Redesigning a nanobody against a Streptomyces HTH deoR-type domain-containing protein

The target was an HTH deoR-type domain-containing protein from Streptomyces: MTAVAALVARQRQQADRQAALLAAIQAGPHGRWKSGRAVRVLRDAGHHPVSPGTASRDLQALVVAGHLIRHGTPGCTWYEPKAVTQ

The starting binder was this nanobody, numbered sequentially along its chain: QVQLVESGGGLVQAGGSLRLSCAASESSSRLYIMGWFRQAPGPEREFVATINWETGTPYYRNSVKGRFTISRDNAKNTVYLQMNNMKPEDTAVYYCAAIERPPGSPPLLTTYWGQGTQVTVSS

Predicted structure:
């Protein structure tokens, strides 16, 4: 496997993981989403390995993409789906 | 707008098999991921299996690995879930899901859900 092919495969895995996380957030019961809950959901969905840091970055990426709203203060960060307004 | 048509649910004895199908009608070339979630009595739909539409890469809930197989037929816009060695804990309403990734920056993912099909595994 070439270095370019390996990079592309990692980027696909990241994209697939973030899409799976979003679907789970949209499908699950409401409530506060934090990195620990995201780790459990992603591991249960067959995404390995997933650390709390990876899950936190995935949640942040979903905020940047416009899917989630980030709340809280330092040490108490949580996320929820962005409401569809139109 | 994607419409999802699910089929293949029903009643099966423990140890038996069922095959679910889900066809995406009028889907664009933006189809990214398809698969299933399921909901037993309770508030949460749980992940079962998905497949990346372009690559065919499958992802499975740990409790179904080795028993369930997801596959796709890109020409028919259809995803299949072969469920073998079924157990009573597999009893649930199974919802087809499709995720589209339309063009744009950043691309805004849109998730569509089917109406669900009941799967019941008797002991």
């Amino acid at each position: 496997m070439t270095a370019v092919a390996a990079l592309v495969a990692r980027q696909r895995q990241q994209a697939d993981r973030q899409a799976a996380l979003l679907a789970a957030i949209q499908a699950g019961p409401h409530g506060r989403w934090k990195s620990g809950r995201a780790v459990r959901v992603l591991r249960d969905a067959g995404h390995h390995p997933v650390s709390p840091g990876t899950a936190s970055r995935d949640l942040q990426a979903l905020v940047v993409a416009g899917h989630l709203i980030r709340h809280g203060t330092p040490g108490c960060t949580w996320y929820e789906p962005k409401a569809v307004t139109q | 707008q994607v419409q999802l048509v699910e089929s293949g649910g029903g009643l099966v004895q423990a140890g038996g098999s069922l095959r679910l199908s889900c066809a995406a009608s009028e889907s664009s070339s933006r189809l990214y991921i398809m698969g299933w979630f399921r909901q037993a009595p309770g508030p949460e739909r749980e992940f079962v299996a998905t497949i990346n539409w372009e690559t065919g890469t499958p992802y499975y809930r740990n409790s179904v690995k080795g028993r369930f197989t997801i596959s796709r037929d890109n020409a028919k816009n259809t995803v299949y879930l072969q469920m073998n060695n079924m157990k009573p804990e597999d009893t649930a309403v199974y919802y087809c899901a499709a995720i589209e990734r339309p063009p744009g920056s950043p691309p805004l993912l849109t998730t569509y859900w089917g109406q669900g099909t009941q799967v019941t595994v008797s002991s």

All structures and binding effects here are model predictions, and none was measured in an experiment.

The first mutant carried P106Y+L109W, both in CDR3. Per the model, this pair probably impaired recognition of the target. Binder L109 had rested on target A19 and L22, with a backbone hydrogen bond to H67. The tryptophan touched Q18 and A19 but let go of L22 and H67, while binder Y106 found no stable partner. Losing that hold may explain the decline, and the starting design remained the parent, the best so far on which each mutant was built.

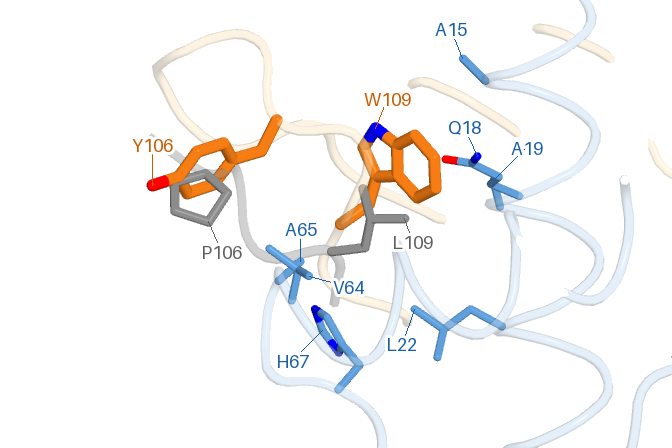
L109W and P106Y near target Q18, A19, L22, A65 and H67, with old side chains gray, new ones orange and target residues blue. The close-ups each come from a single predicted structure, whose polar contacts are dashed; some don't hold up in repeat predictions, and the text doesn't count them.

Next came Y32H+T55V+L109W, an edit in each CDR. Relative to the parent, these strengthened the predicted association. This time W109 kept the backbone bond to target H67 and spread across A15, Q18, A19, L22, L62 and H67, a largely nonpolar patch suited to a broad ring. Binder H32 made fewer contacts than the tyrosine but still hydrogen-bonded to target D16, and V55 lay against target R12 as the threonine had. The credit could not be divided, and all three edits were carried forward.

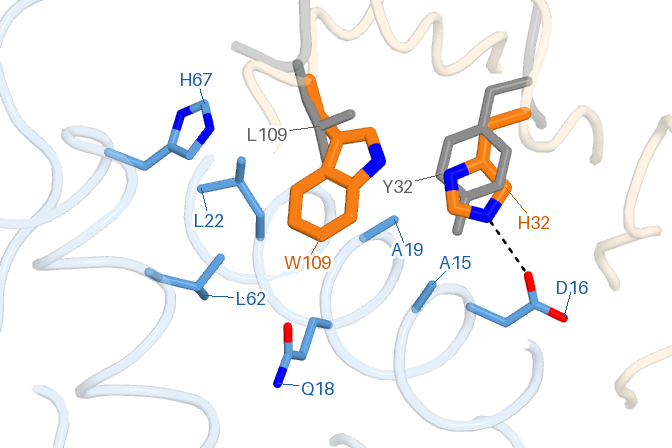
L109W and Y32H beside target A15, D16, Q18, A19, L22 and H67.

H32S+V55I yielded a binder predicted to grip the target less firmly than the parent. In CDR1, H32 had touched target A15 and bonded to D16, whereas serine only grazed the surface. I55 simply kept the contact with target R12. Serine was probably too short to do the histidine's job, and the parent stayed.

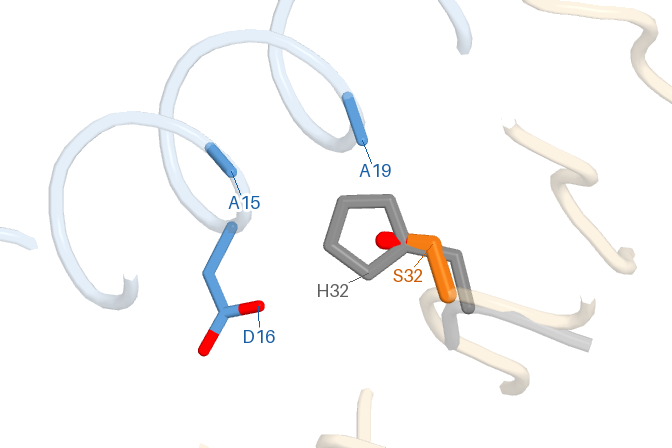
H32S near target A15, D16 and A19.

With H32I+I33Y, both in CDR1, the modelled grip was worse. I32 lost steady contact with the target. Y33 added hydrogen bonds to target D16 and the A15 backbone, but elsewhere binder N52 stopped leaning on D16 and W109 left target L62. Bonds supplied from a neighboring position apparently did not make up for the disturbance, and neither edit was kept.

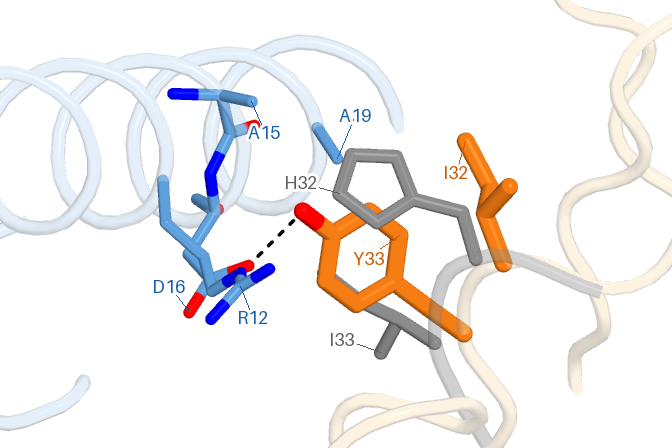
I33Y and H32I near target R12, A15, D16 and A19.

In silico, Y59I+W109F+T111L was expected to lower affinity sharply. The model could no longer place the binder reliably, so there were no new contacts to read. The edits had removed the side chains through which binder Y59 bonded to target D16 and T111 to target Q26, and had shrunk the ring at 109. Any of these could have contributed, and the mutant was dropped.

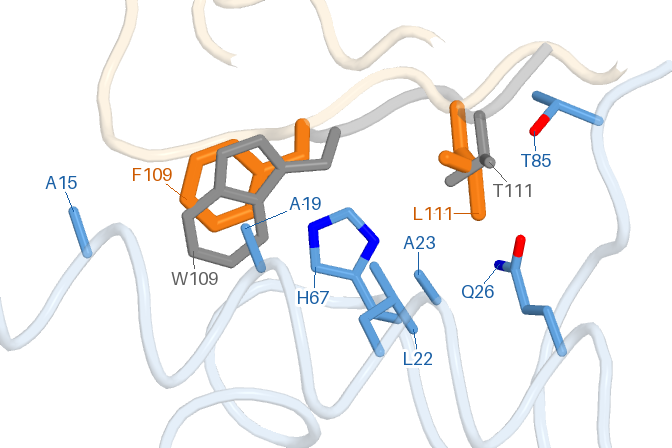
W109F and T111L with target A19, L22, A23, Q26 and H67.

Y59R, alone in CDR2, seemed to hurt predicted binding severely, and again no trustworthy complex emerged. The tyrosine had lain against target D16 and H47 while hydrogen-bonding to D16. Arginine might look like a natural partner for an aspartate, but a flexible charged chain apparently could not replace a flat ring here. The parent kept Y59.

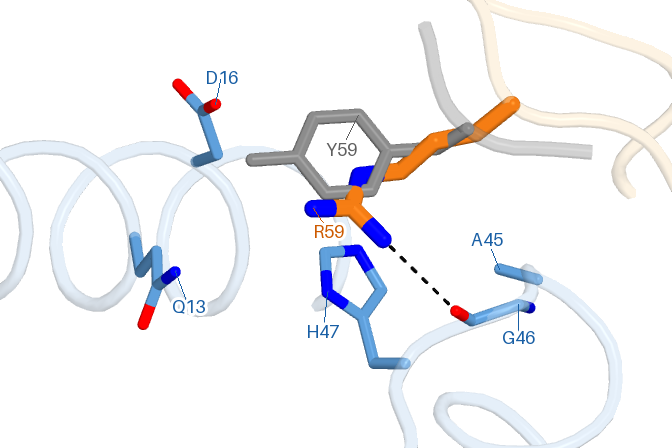
Y59R near target D16, G46 and H47.

According to the model, V55M+Y59I+L108V probably impaired recognition badly, leaving the binding mode unresolved. Binder V55 had touched target R12, and L108 had only brushed target A65 and H67. Losing the ring at 59 was the likeliest cause, given the previous mutant, though the other edits could not be cleared. None was retained.

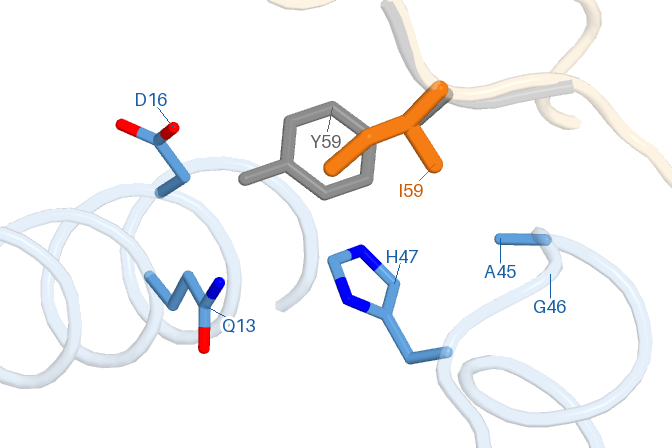
Y59I beside target D16, G46 and H47.

Compared with the parent, P106Y+T111V in CDR3 strengthened the computed association. T111 had hydrogen-bonded to target Q26, while the similarly shaped but nonpolar valine nestled against both L22 and Q26. Y106 gave up the proline's contact with target A65, which binder P107 picked up, and W109 lost target A15 and Q18. Nonpolar packing on the target helix may have been worth more than the threonine's bond, although neither edit was tested alone. This became the parent.

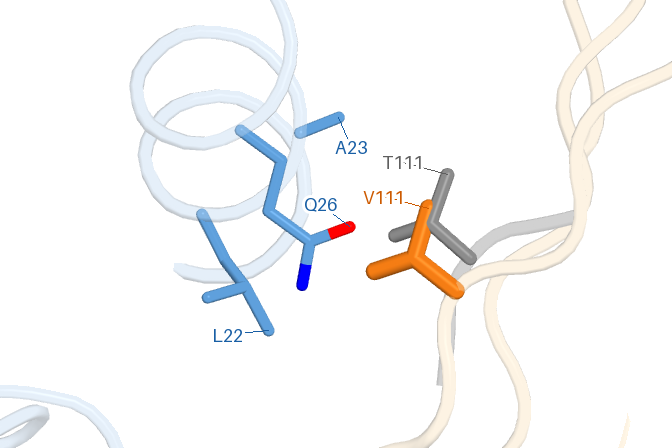
T111V beside target L22, A23 and Q26.

I33P+Y59L+L108F gave a binder expected to grip far less firmly, with no dependable placement on the target. Binder I33 had touched target A19, and L108 had touched target G66 and H67. Proline may have distorted CDR1, and leucine at 59 offered neither a ring nor a polar group for target D16. The mutant was set aside.

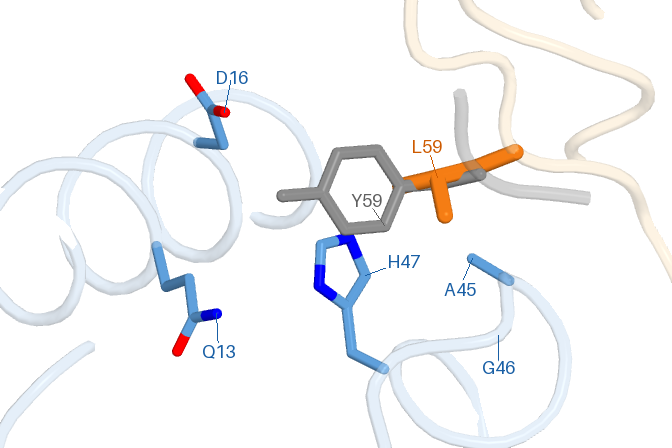
Y59L near target D16, G46 and H47.

With I99V+L108F, both in CDR3, the binder was predicted to grip better. V99 sat on target A19 as the isoleucine had, and binder I33 gained target A20. F108 only skimmed target A65 and H67, where the leucine had rested on G66 and H67. These contacts did not clearly explain the gain. Both edits passed into the parent.

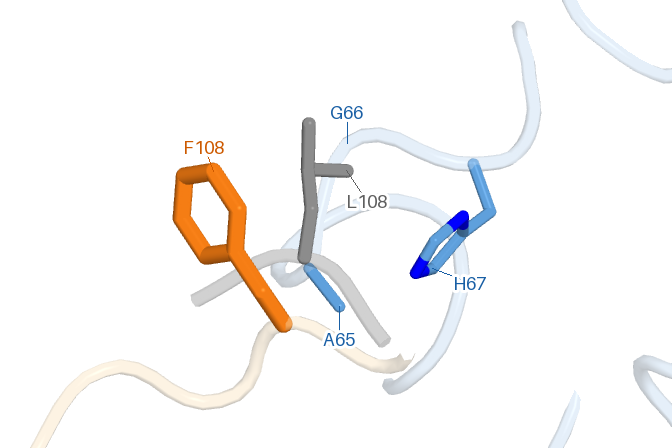
L108F near target A65, G66 and H67.

In the calculations, P107E left the expected affinity about the same. The proline in CDR3 had rested on target A65, and the glutamate hardly reached it. That contact was presumably minor, and with nothing gained, P107 stayed.

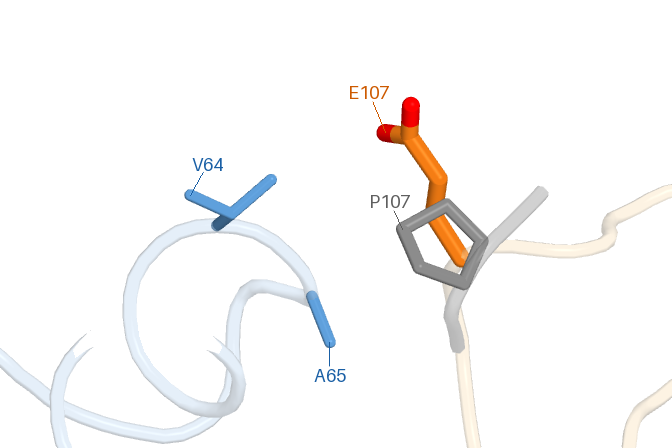
P107E beside target V64 and A65.

I33W+Y59K appeared to do great harm to modelled binding. W33 covered target A19, A20 and A23 but left D16, and K59 touched target H47 without the tyrosine's hold on D16. The backbone bonds from binder Y60 and N62 to target G46 and D44 also disappeared. That whole side of the interface seemed to have loosened, and the parent was unchanged.

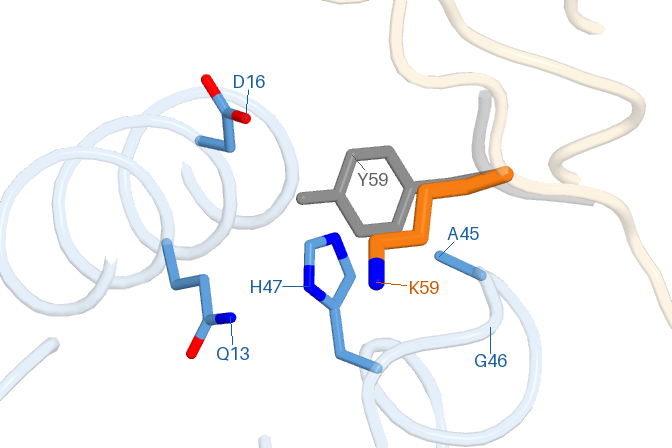
Y59K near target D16, G46 and H47.

Per the model, N52Y in CDR2 probably impaired recognition severely, and no credible complex was found. The asparagine had fitted against target R12 and D16 and hydrogen-bonded to D16. Since this edit came alone, the loss belonged to position 52, where a bulky ring presumably could not reproduce the fit of a small amide. N52 was retained.

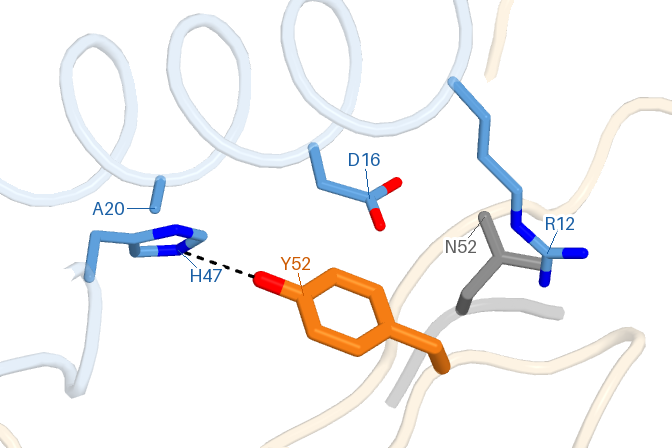
N52Y with target R12, D16, A20 and H47.

Relative to the parent, N52V+V99N greatly weakened the predicted association, and the binder's position was again uncertain. Valine at 52 could not hydrogen-bond to target D16, while asparagine at 99 put a polar group where valine had met the methyl of target A19. Either mismatch could have mattered, and both edits were discarded.

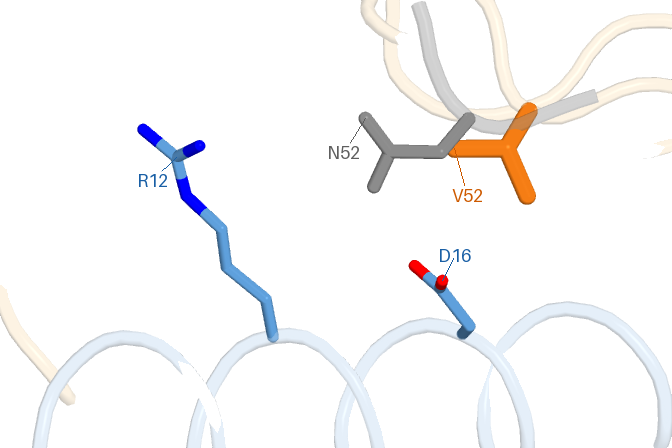
N52V beside target R12 and D16.

Y59H+R101S yielded a binder predicted to grip about as firmly as the parent. H59 stayed against target H47 but lost D16, and position 101 in CDR3 had no lasting contact before or after. Binder N62 gained a bond to the backbone of target R43. This suggested that an aromatic ring at 59 mattered more than the tyrosine's hydrogen bond. Without an improvement, the parent stood.

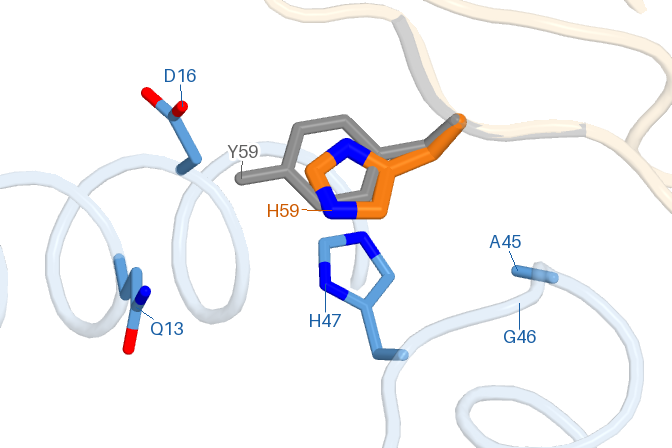
Y59H near target D16, G46 and H47.

With P102R, the computed grip was better. Neither proline nor arginine at this CDR3 position made steady contact with the target. Farther along the loop, however, binder Y106 settled onto target A65 and G66, and P107 moved from A65 to G66. Replacing a rigid proline may have let the loop seat itself differently. This mutant became the parent.

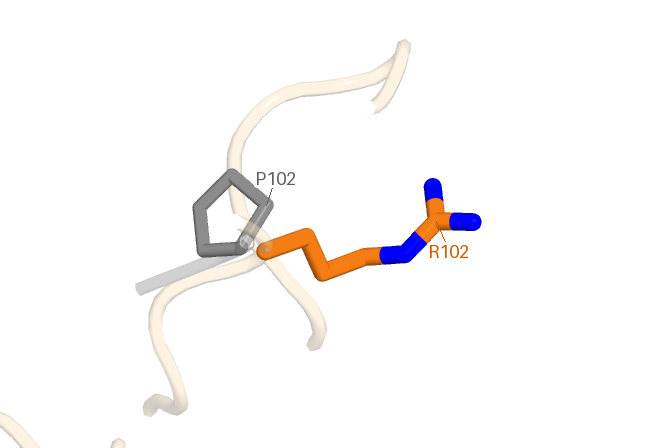
P102R, with no target residue close enough to be drawn.

In silico, Y59R+V99H was expected to lower affinity a great deal. R59 touched target H47 and bonded to the G46 backbone but abandoned D16. H99 added a bond to the backbone of target A19, yet binder I33 lost A19 and A20, perhaps crowded by the larger side chain. The new bonds evidently did not offset the losses, and the edits were dropped.

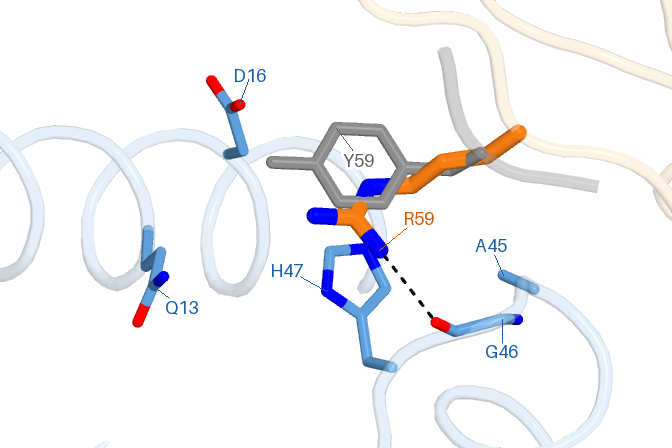
Y59R beside target D16, G46 and H47.

F108I+V111M seemed very damaging to predicted binding. In this parent, F108 lay on target V64 and A65, with a backbone bond to A65, whereas isoleucine made only glancing contact. Binder Y106 also left target A65 and G66. M111 touched the same target residues as the valine, L22, A23 and Q26, so the visible damage pointed toward 108 without proving it responsible. The parent stayed.

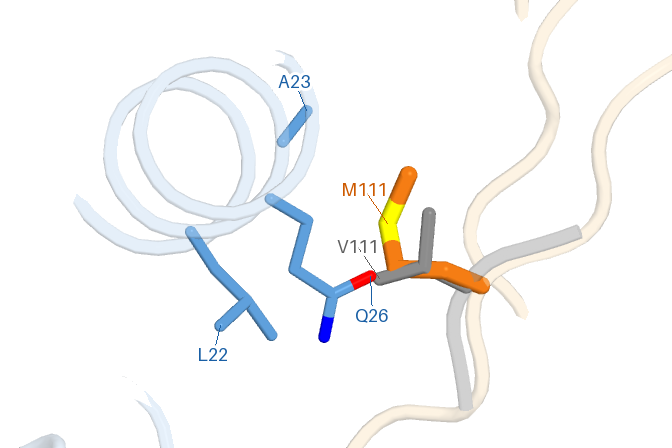
V111M beside target L22, A23 and Q26.

By the model's account, N52T+W109Q probably impaired recognition heavily. T52 still touched target D16 but no longer bonded to it. Q109 kept target A19 and the backbone bond to H67, but lost the tryptophan's packing against Q18, L22 and H67. Binder Y59 also released target D16. Two separate holds appeared to weaken together, and neither edit was kept.

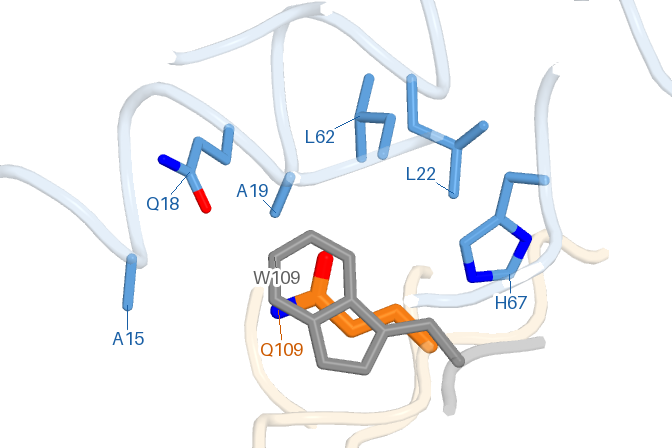
W109Q with target Q18, A19, L22, L62 and H67.

The best design overall was therefore the one completed by P102R. It carried Y32H+T55V+I99V+P102R+P106Y+L108F+W109's L109W+T111V, and was predicted to bind far better than the starting nanobody, with a confidently modelled interface.

Its sequence was: QVQLVESGGGLVQAGGSLRLSCAASESSSRLHIMGWFRQAPGPEREFVATINWEVGTPYYRNSVKGRFTISRDNAKNTVYLQMNNMKPEDTAVYYCAAVERRPGSYPFWTVYWGQGTQVTVSS

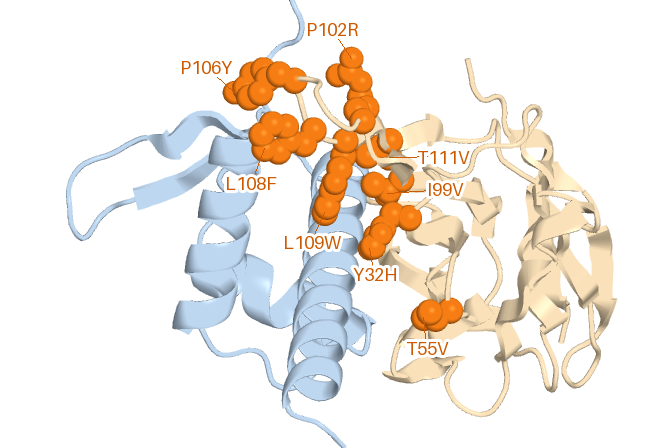
The final complex, with the target pale blue, the binder pale orange and the side chains that differ from the start as orange spheres.

So what did this target want from a binder? Around target D16, the predictions favored well-fitted hydrogen-bonding partners: histidine at binder position 32, asparagine at 52 and tyrosine at 59. Histidine was tolerated at 59, but every mutant with an aliphatic residue, lysine or arginine there fared far worse, as did every mutant that replaced N52.

Along the target helix from A19 to A27, they favored nonpolar packing, with isoleucine at binder position 33, compact valines at 99 and 111, and a broad tryptophan at 109 reaching across to target H67. On the target's V64 to H67 stretch, they favored binder Y106 and F108 in a loop carrying R102, though the value of such edits seemed to depend on their neighbors. The unedited framework completed the interface, with binder F37 and W113 on the helix and the backbones of Y60 and N62 bonded to target G46 and D44.

The changes to avoid, on these predictions, were losing the ring at 59 and replacing the amide at 52. More tentatively, because these edits came in combinations, the model disfavored serine or isoleucine at 32, rings at 33, polar residues at 99, and smaller side chains at 108 and 109.